A nanobody against a PIN domain-containing protein from Cellulomonas

The surface covered by this nanobody centered on the N-terminus and first strand of its target, a PIN domain-containing protein from Cellulomonas, and spread onto neighboring strands, loops and helices. It offered exposed backbone, hydrophobic side chains and charges of both signs.

Target sequence: MTRFAIDAPVAVGLVRAEVVVPPEHSLVGPGVLRSDALALLREEVLRGERTRREGFADLDGIAMLRIRLLADRVTRRVAWQLADQVPWADVRRAEYLAVARLQGDVLVSADDALRAGASAVGIATADVADLRSALG

Starting nanobody: EVQLVESGGGLVQPGGSLRLSCTTSTSISRFYVIGWYRQAPGKQRELVASILSAGVRVYADSMKGRFTISRDNARNTVFLEMNNLTTEDTAVYYCNAKERLSPDEEIEYWGQGTQVTVSS

The predicted pose of the binder on its target:
């Protein structure tokens, strides 16, 4: 079993590709992932890149995605500590690192800042293509 | 009892190549991650490469493009192919595997290590 820590763009991509997460693997993310996905989807619709109907379908897909979300006191404390270590002024991105540290085996993201932060604190990263291959 | 046995270390000239092997006494599928660490004299032990149970490969940034990790599940063996070696790669290389007992508990296993020396 591999526990993949993901960010909002990765989650949206999985939903759009209709990827089914096999039972031998799992997705994890911070509680803010759903708010970040909502913001992402709405921005795409506002820019005309997707219709409102498509945006709502993607949002429903995020709600149905099999993912474990962490938003407890330990996760928030670790996020603060990791933001100090990178360092980052903004702790919101560090919540993704905290989940990866606490409950992830690898962090999957295409975001350069998140990947650089993961490297700075010794969190293993992989590409989206690696995730897609592993999930089938 | 789980045993990890490294082999393939040795003396090699700069620019050379070496392949390390780690054979496990149990099925590789038991581990959620298995891979290689190294420790040079006076330095901390550092990750070189690992492979997750899903087949995802992780490399330390400095090893990208030069080292390749692979596995042979039928032989319970993990390999590290090291190319374009420099004197900075001189270290003891250790096989490491981790088994998850519960969401919050794991067991870590180490091999005895194999020496890699890169010298003219």

All structures and outcomes described here were computed, and none was confirmed by experiment. Residues are numbered sequentially along each chain, not by an antibody scheme.

In the starting model, the binder's CDR2 lay across target T2, F4 and V106, while CDR1 and CDR3 met at target D105. This was the first working design, and each variant was built from, and compared with, the best design up to that point.

V58Y, in CDR2, gave a large predicted loss. The valine had rested against target A124, and with tyrosine the complex could not be modelled with confidence. The aromatic ring may have been too bulky for that spot.

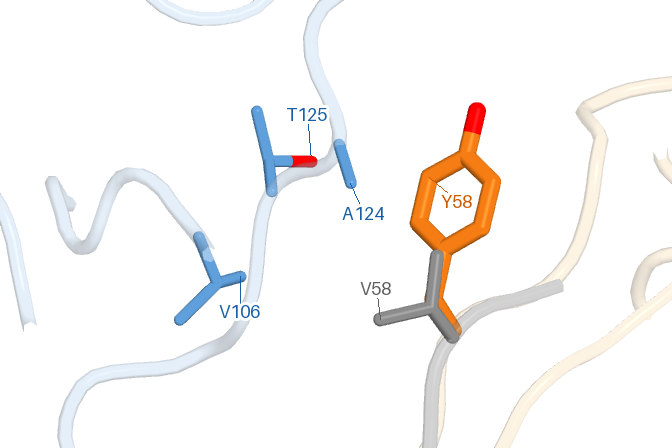
V58Y beside target V106, A124 and T125, with the old side chain in gray, the new one in orange and target residues in blue. The close-ups each come from a single predicted structure, whose polar contacts are dashed; the description keeps to bonds found in a majority of the models.

S53T, also in CDR2, was computed to be unfavorable. The serine had donated or accepted hydrogen bonds with target T2 and the backbone of M1, whereas the variant had no reliable placement. Threonine keeps the hydroxyl, so its branch next to the backbone was a plausible cause.

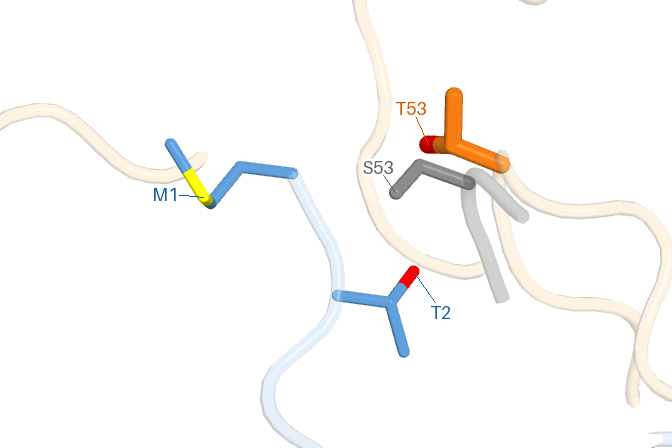
S53T with target M1 and T2.

S53D+V56P made a much poorer predicted binder. Besides replacing that serine, it removed a CDR2 valine that lay against target F4 and D130. No dependable pose emerged. A charge against the target's backbone could have been costly, as could proline's constraint on the loop, and the pair did not separate the two.

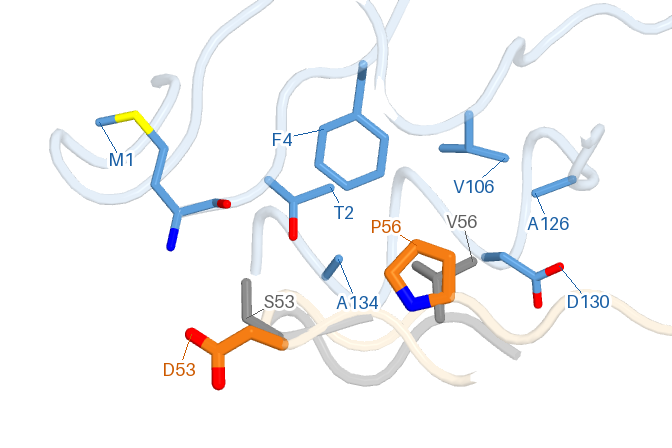
S53D+V56P, laid onto the earlier design's pose, near target M1, T2, F4 and D130.

R100D, in CDR3, was predicted to be severely damaging. The arginine had formed a salt bridge with target D105, hydrogen-bonded to the M1 backbone and leaned on R3 despite their shared charge. The variant's pose was uncertain, but aspartate would have shortened the reach and set one acid near another.

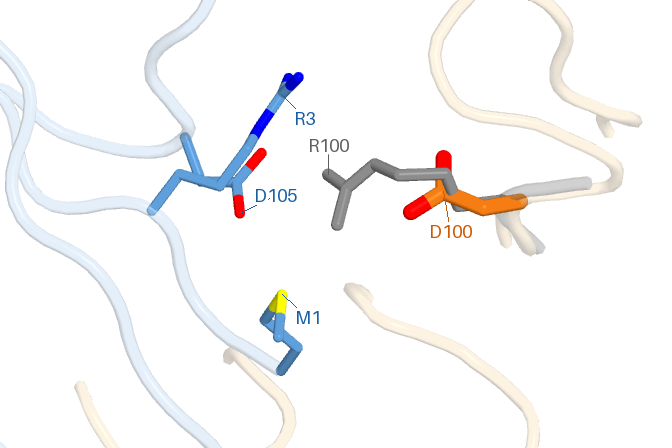
R100D, laid onto the earlier design's pose, with target M1, R3 and D105.

A54S+P103D was predicted to be tolerated, with no real change. In CDR2, S54 kept the alanine's backbone hydrogen bond to target T2 and added another bond to that residue, but lost the packing on F4 and H25. In CDR3, where proline had only grazed target R3, D103 made a backbone hydrogen bond to it and a salt bridge with target R68. Binder L52 also left target D105. Polar gains may have offset lost packing, and neither edit was kept.

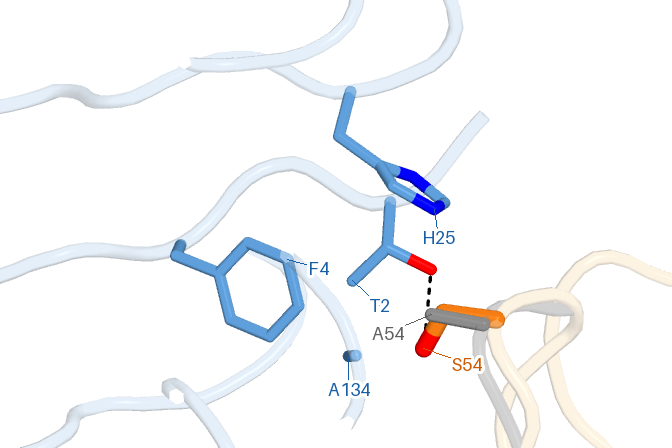
A54S with target T2, F4 and H25.

With R100S+P103I, the modelled interaction got far weaker, and the binder's position became uncertain. Serine could hardly span the arginine's contacts with target M1, R3 and D105, which seemed the likelier cause, although the isoleucine was not tested alone.

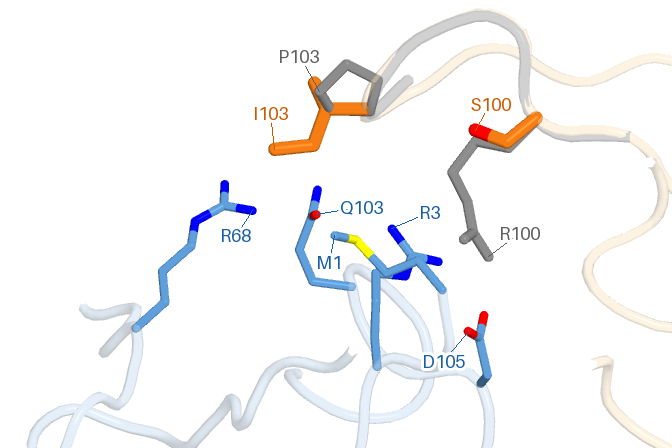
R100S+P103I, laid onto the earlier design's pose, near target M1, R3, R68 and D105.

R100K brought a large predicted loss. Lysine preserved the charge that had paired with target D105, yet no trustworthy complex resulted. This suggested a need for arginine's flat guanidinium group, which can donate hydrogen bonds in several directions and stack against another arginine such as target R3.

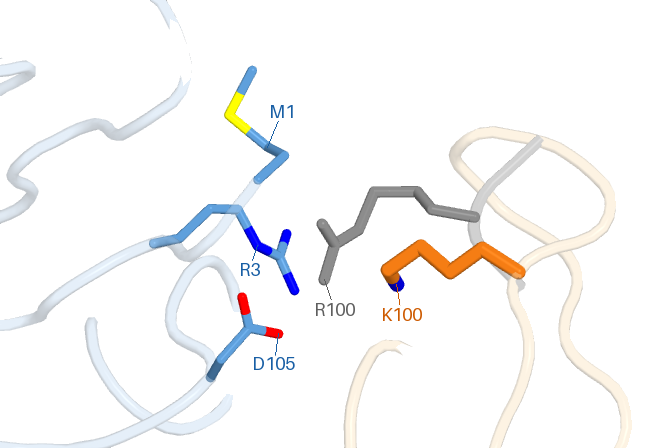
R100K with target M1, R3 and D105.

L52W+A54L, both in CDR2, was computed to be highly unfavorable. L52 had nestled among target T2, D105 and V106, and A54 among T2, F4 and H25. Both replacements were larger, and the model did not settle on a pose. Either could have crowded the loop away from the target's first strand.

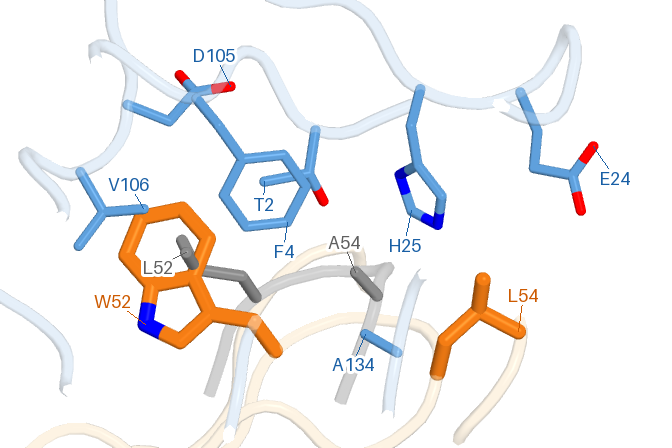
L52W+A54L amid target T2, F4, H25, D105 and V106.

Y32V, in CDR1, gave a predicted gain and became the working design. The tyrosine had pressed on target D105, while the valine only brushed D105 and M1. Binder S53 now packed on M1, and binder P103 made a backbone hydrogen bond to target R3. Against that, L52 lost contact with D105, R100 lost its bond to M1, and binder E106 approached the similarly charged D105. Removing the ring may have let the loops seat better, though these mixed changes offered no simple explanation.

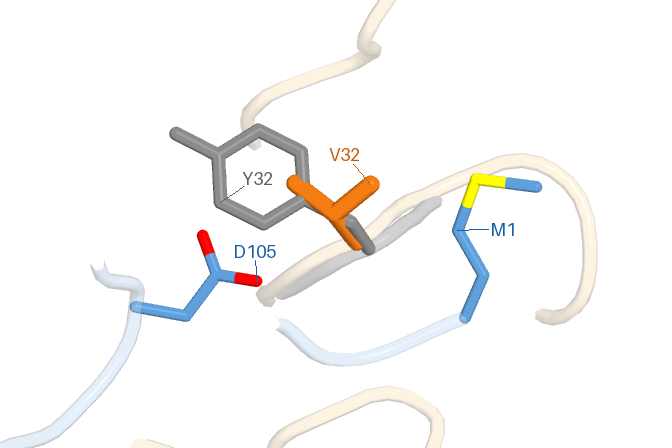
Y32V with target M1 and D105.

V56K+R100N was a far poorer predicted binder, with no well-defined pose. It exchanged the hydrophobic contact on target F4 for a charged side chain and removed the charge that paired with target D105. The arginine's loss could have sufficed, so little was learned about lysine at binder position 56.

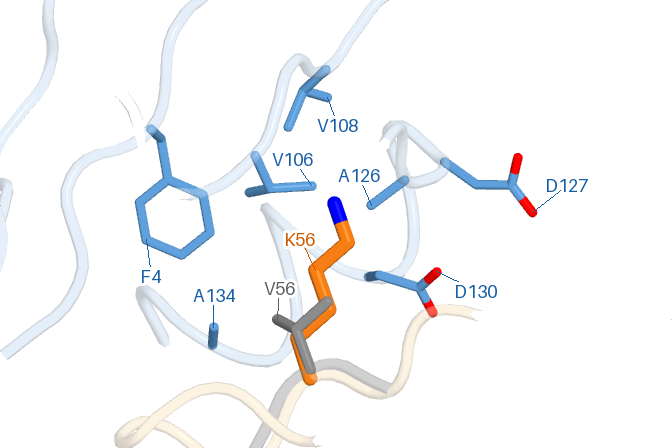
V56K, laid onto the earlier design's pose, near target F4, V106 and D130.

For S53D+V56S, the predicted loss was large. The hydrogen-bonding serine at target M1 and T2 became an acid, and the valine on target F4 became small and polar. The binder could not be placed reliably. Aspartate was shared with S53D+V56P, but both variants also gave up the valine, leaving the cause open.

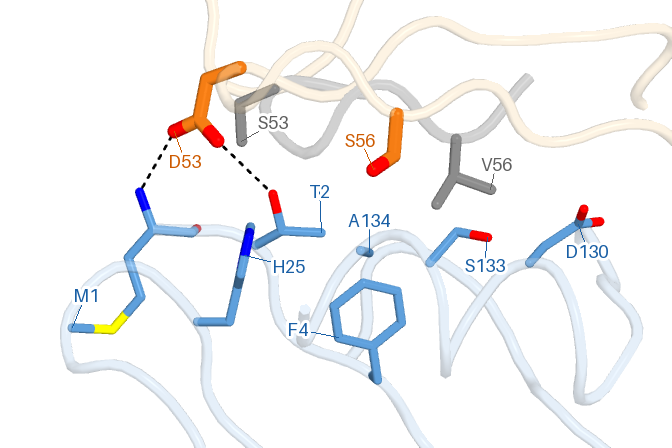
S53D+V56S near target M1, T2, F4 and D130.

D104F, in CDR3, weakened the modelled interaction. The aspartate had been in light contact with target Q103, and the phenylalanine found no lasting partner. The backbone hydrogen bond from neighboring binder P103 to target R3 also vanished, suggesting that an exposed ring had disturbed the loop.

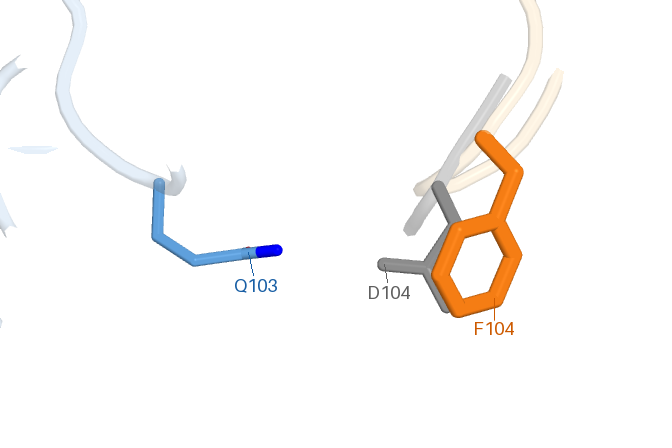
D104F near target Q103.

S53N+V58L was computed to be favorable, and both edits entered the working design. N53 kept the packing and backbone hydrogen bond at target M1 but gave up the serine's bonds to T2, while L58 rested on target A124 as the valine had. Binder L52 regained target D105, V56 left target D130, and framework K64 moved away from the like charge of target R115. A better fit of CDR2 or reduced repulsion may have helped, but neither edit could be credited alone.

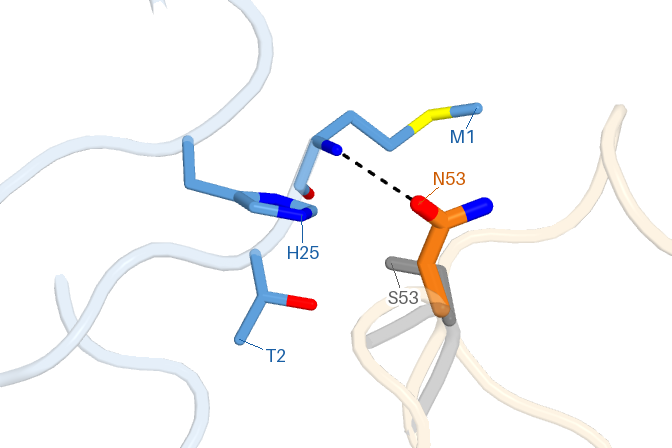
S53N with target M1, T2 and H25.

N53R+D104I was predicted to be very damaging. It replaced the compact amide at target M1 with a long cation, and the acid near target Q103 with a hydrophobic group. With no credible pose to inspect, crowding at the target's N-terminus and disturbance of CDR3 both remained possible.

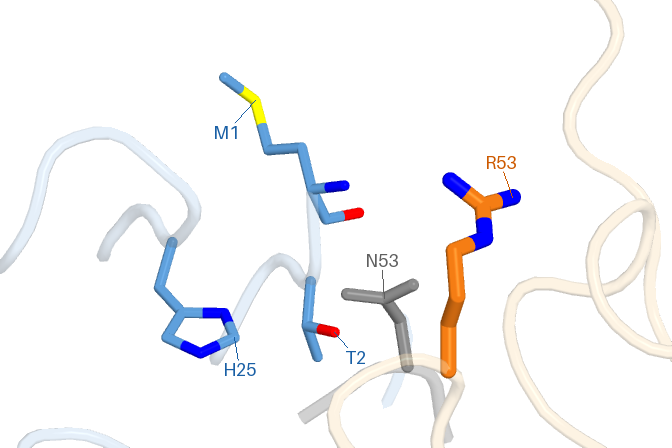
N53R with target M1, T2 and H25.

V33A+P103R was a better predicted binder and became the working design. Position 33, in CDR1, had no persistent target contact before or after. Binder R103 kept the backbone hydrogen bond to target R3 and added packing on target R68, despite their like charges. That packing may have outweighed the repulsion, although an indirect effect of the alanine was not excluded.

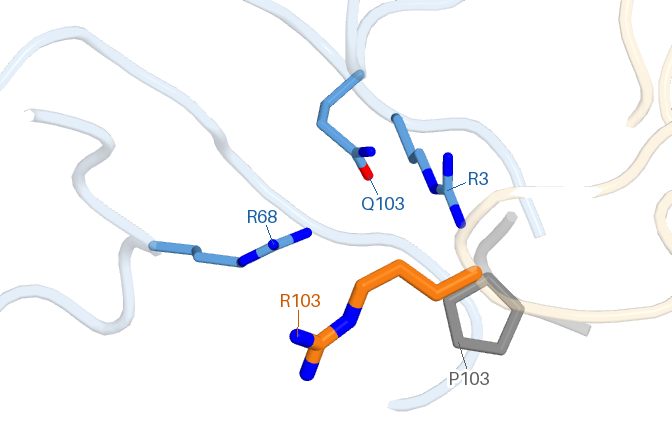
P103R with target R3, R68 and Q103.

R100K, made in this new background, was computed to be strongly unfavorable. The arginine had been engaging target R3, D105 and, once more, the M1 backbone, and lysine left the pose unresolved. The accumulated edits had apparently not relaxed the need for arginine.

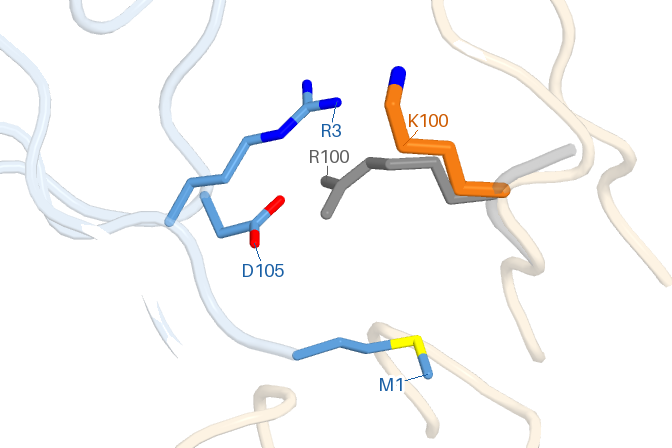
R100K, laid onto the earlier design's pose, with target M1, R3 and D105.

The best design overall carried Y32V+V33A+S53N+V58L+P103R and was a far better predicted binder than the start. In its confidently modelled interface, binder V32 packed on target M1 and binder D104 hydrogen-bonded to target Q103.

Final nanobody: EVQLVESGGGLVQPGGSLRLSCTTSTSISRFVAIGWYRQAPGKQRELVASILNAGVRLYADSMKGRFTISRDNARNTVFLEMNNLTTEDTAVYYCNAKERLSRDEEIEYWGQGTQVTVSS

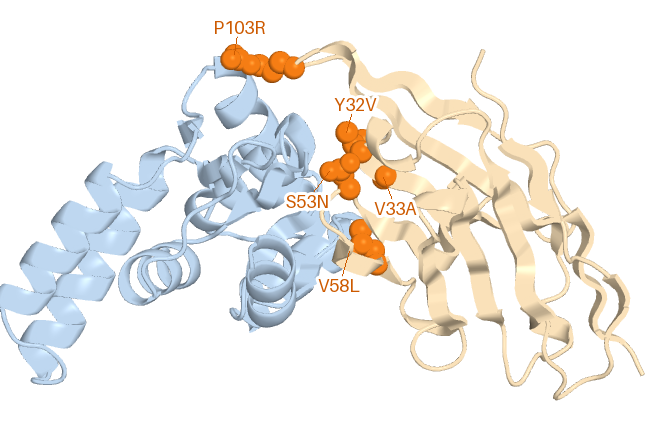
The whole final complex, with the target in pale blue, the binder in pale orange and side chains that differ from the start as orange spheres.

The predictions favored a binder that held the target's M1 to F4 stretch and D105 between CDR2 and CDR3. The clearest preference was for arginine at binder position 100, joining target M1, R3 and D105, where even lysine fared badly. In CDR2, the favored designs had L52 on target T2 and V106, a small residue at 54 with its backbone bonded to T2, V56 on F4, and valine or leucine at 58 on A124. Position 53 suited a compact, neutral hydrogen-bonding side chain at M1, either serine or asparagine but not threonine.

Around this core, the predictions preferred valine to tyrosine at binder position 32 and retained aspartate at 104. Position 103 offered a backbone hydrogen bond to target R3 and accommodated either charge beside target R68, with arginine in the best design. They argued against tyrosine at 58, phenylalanine at 104 and any tested replacement of R100. On the weaker evidence of paired edits, they also discouraged a charge at 53, added bulk at 52 and 54, and loss of the valine at 56.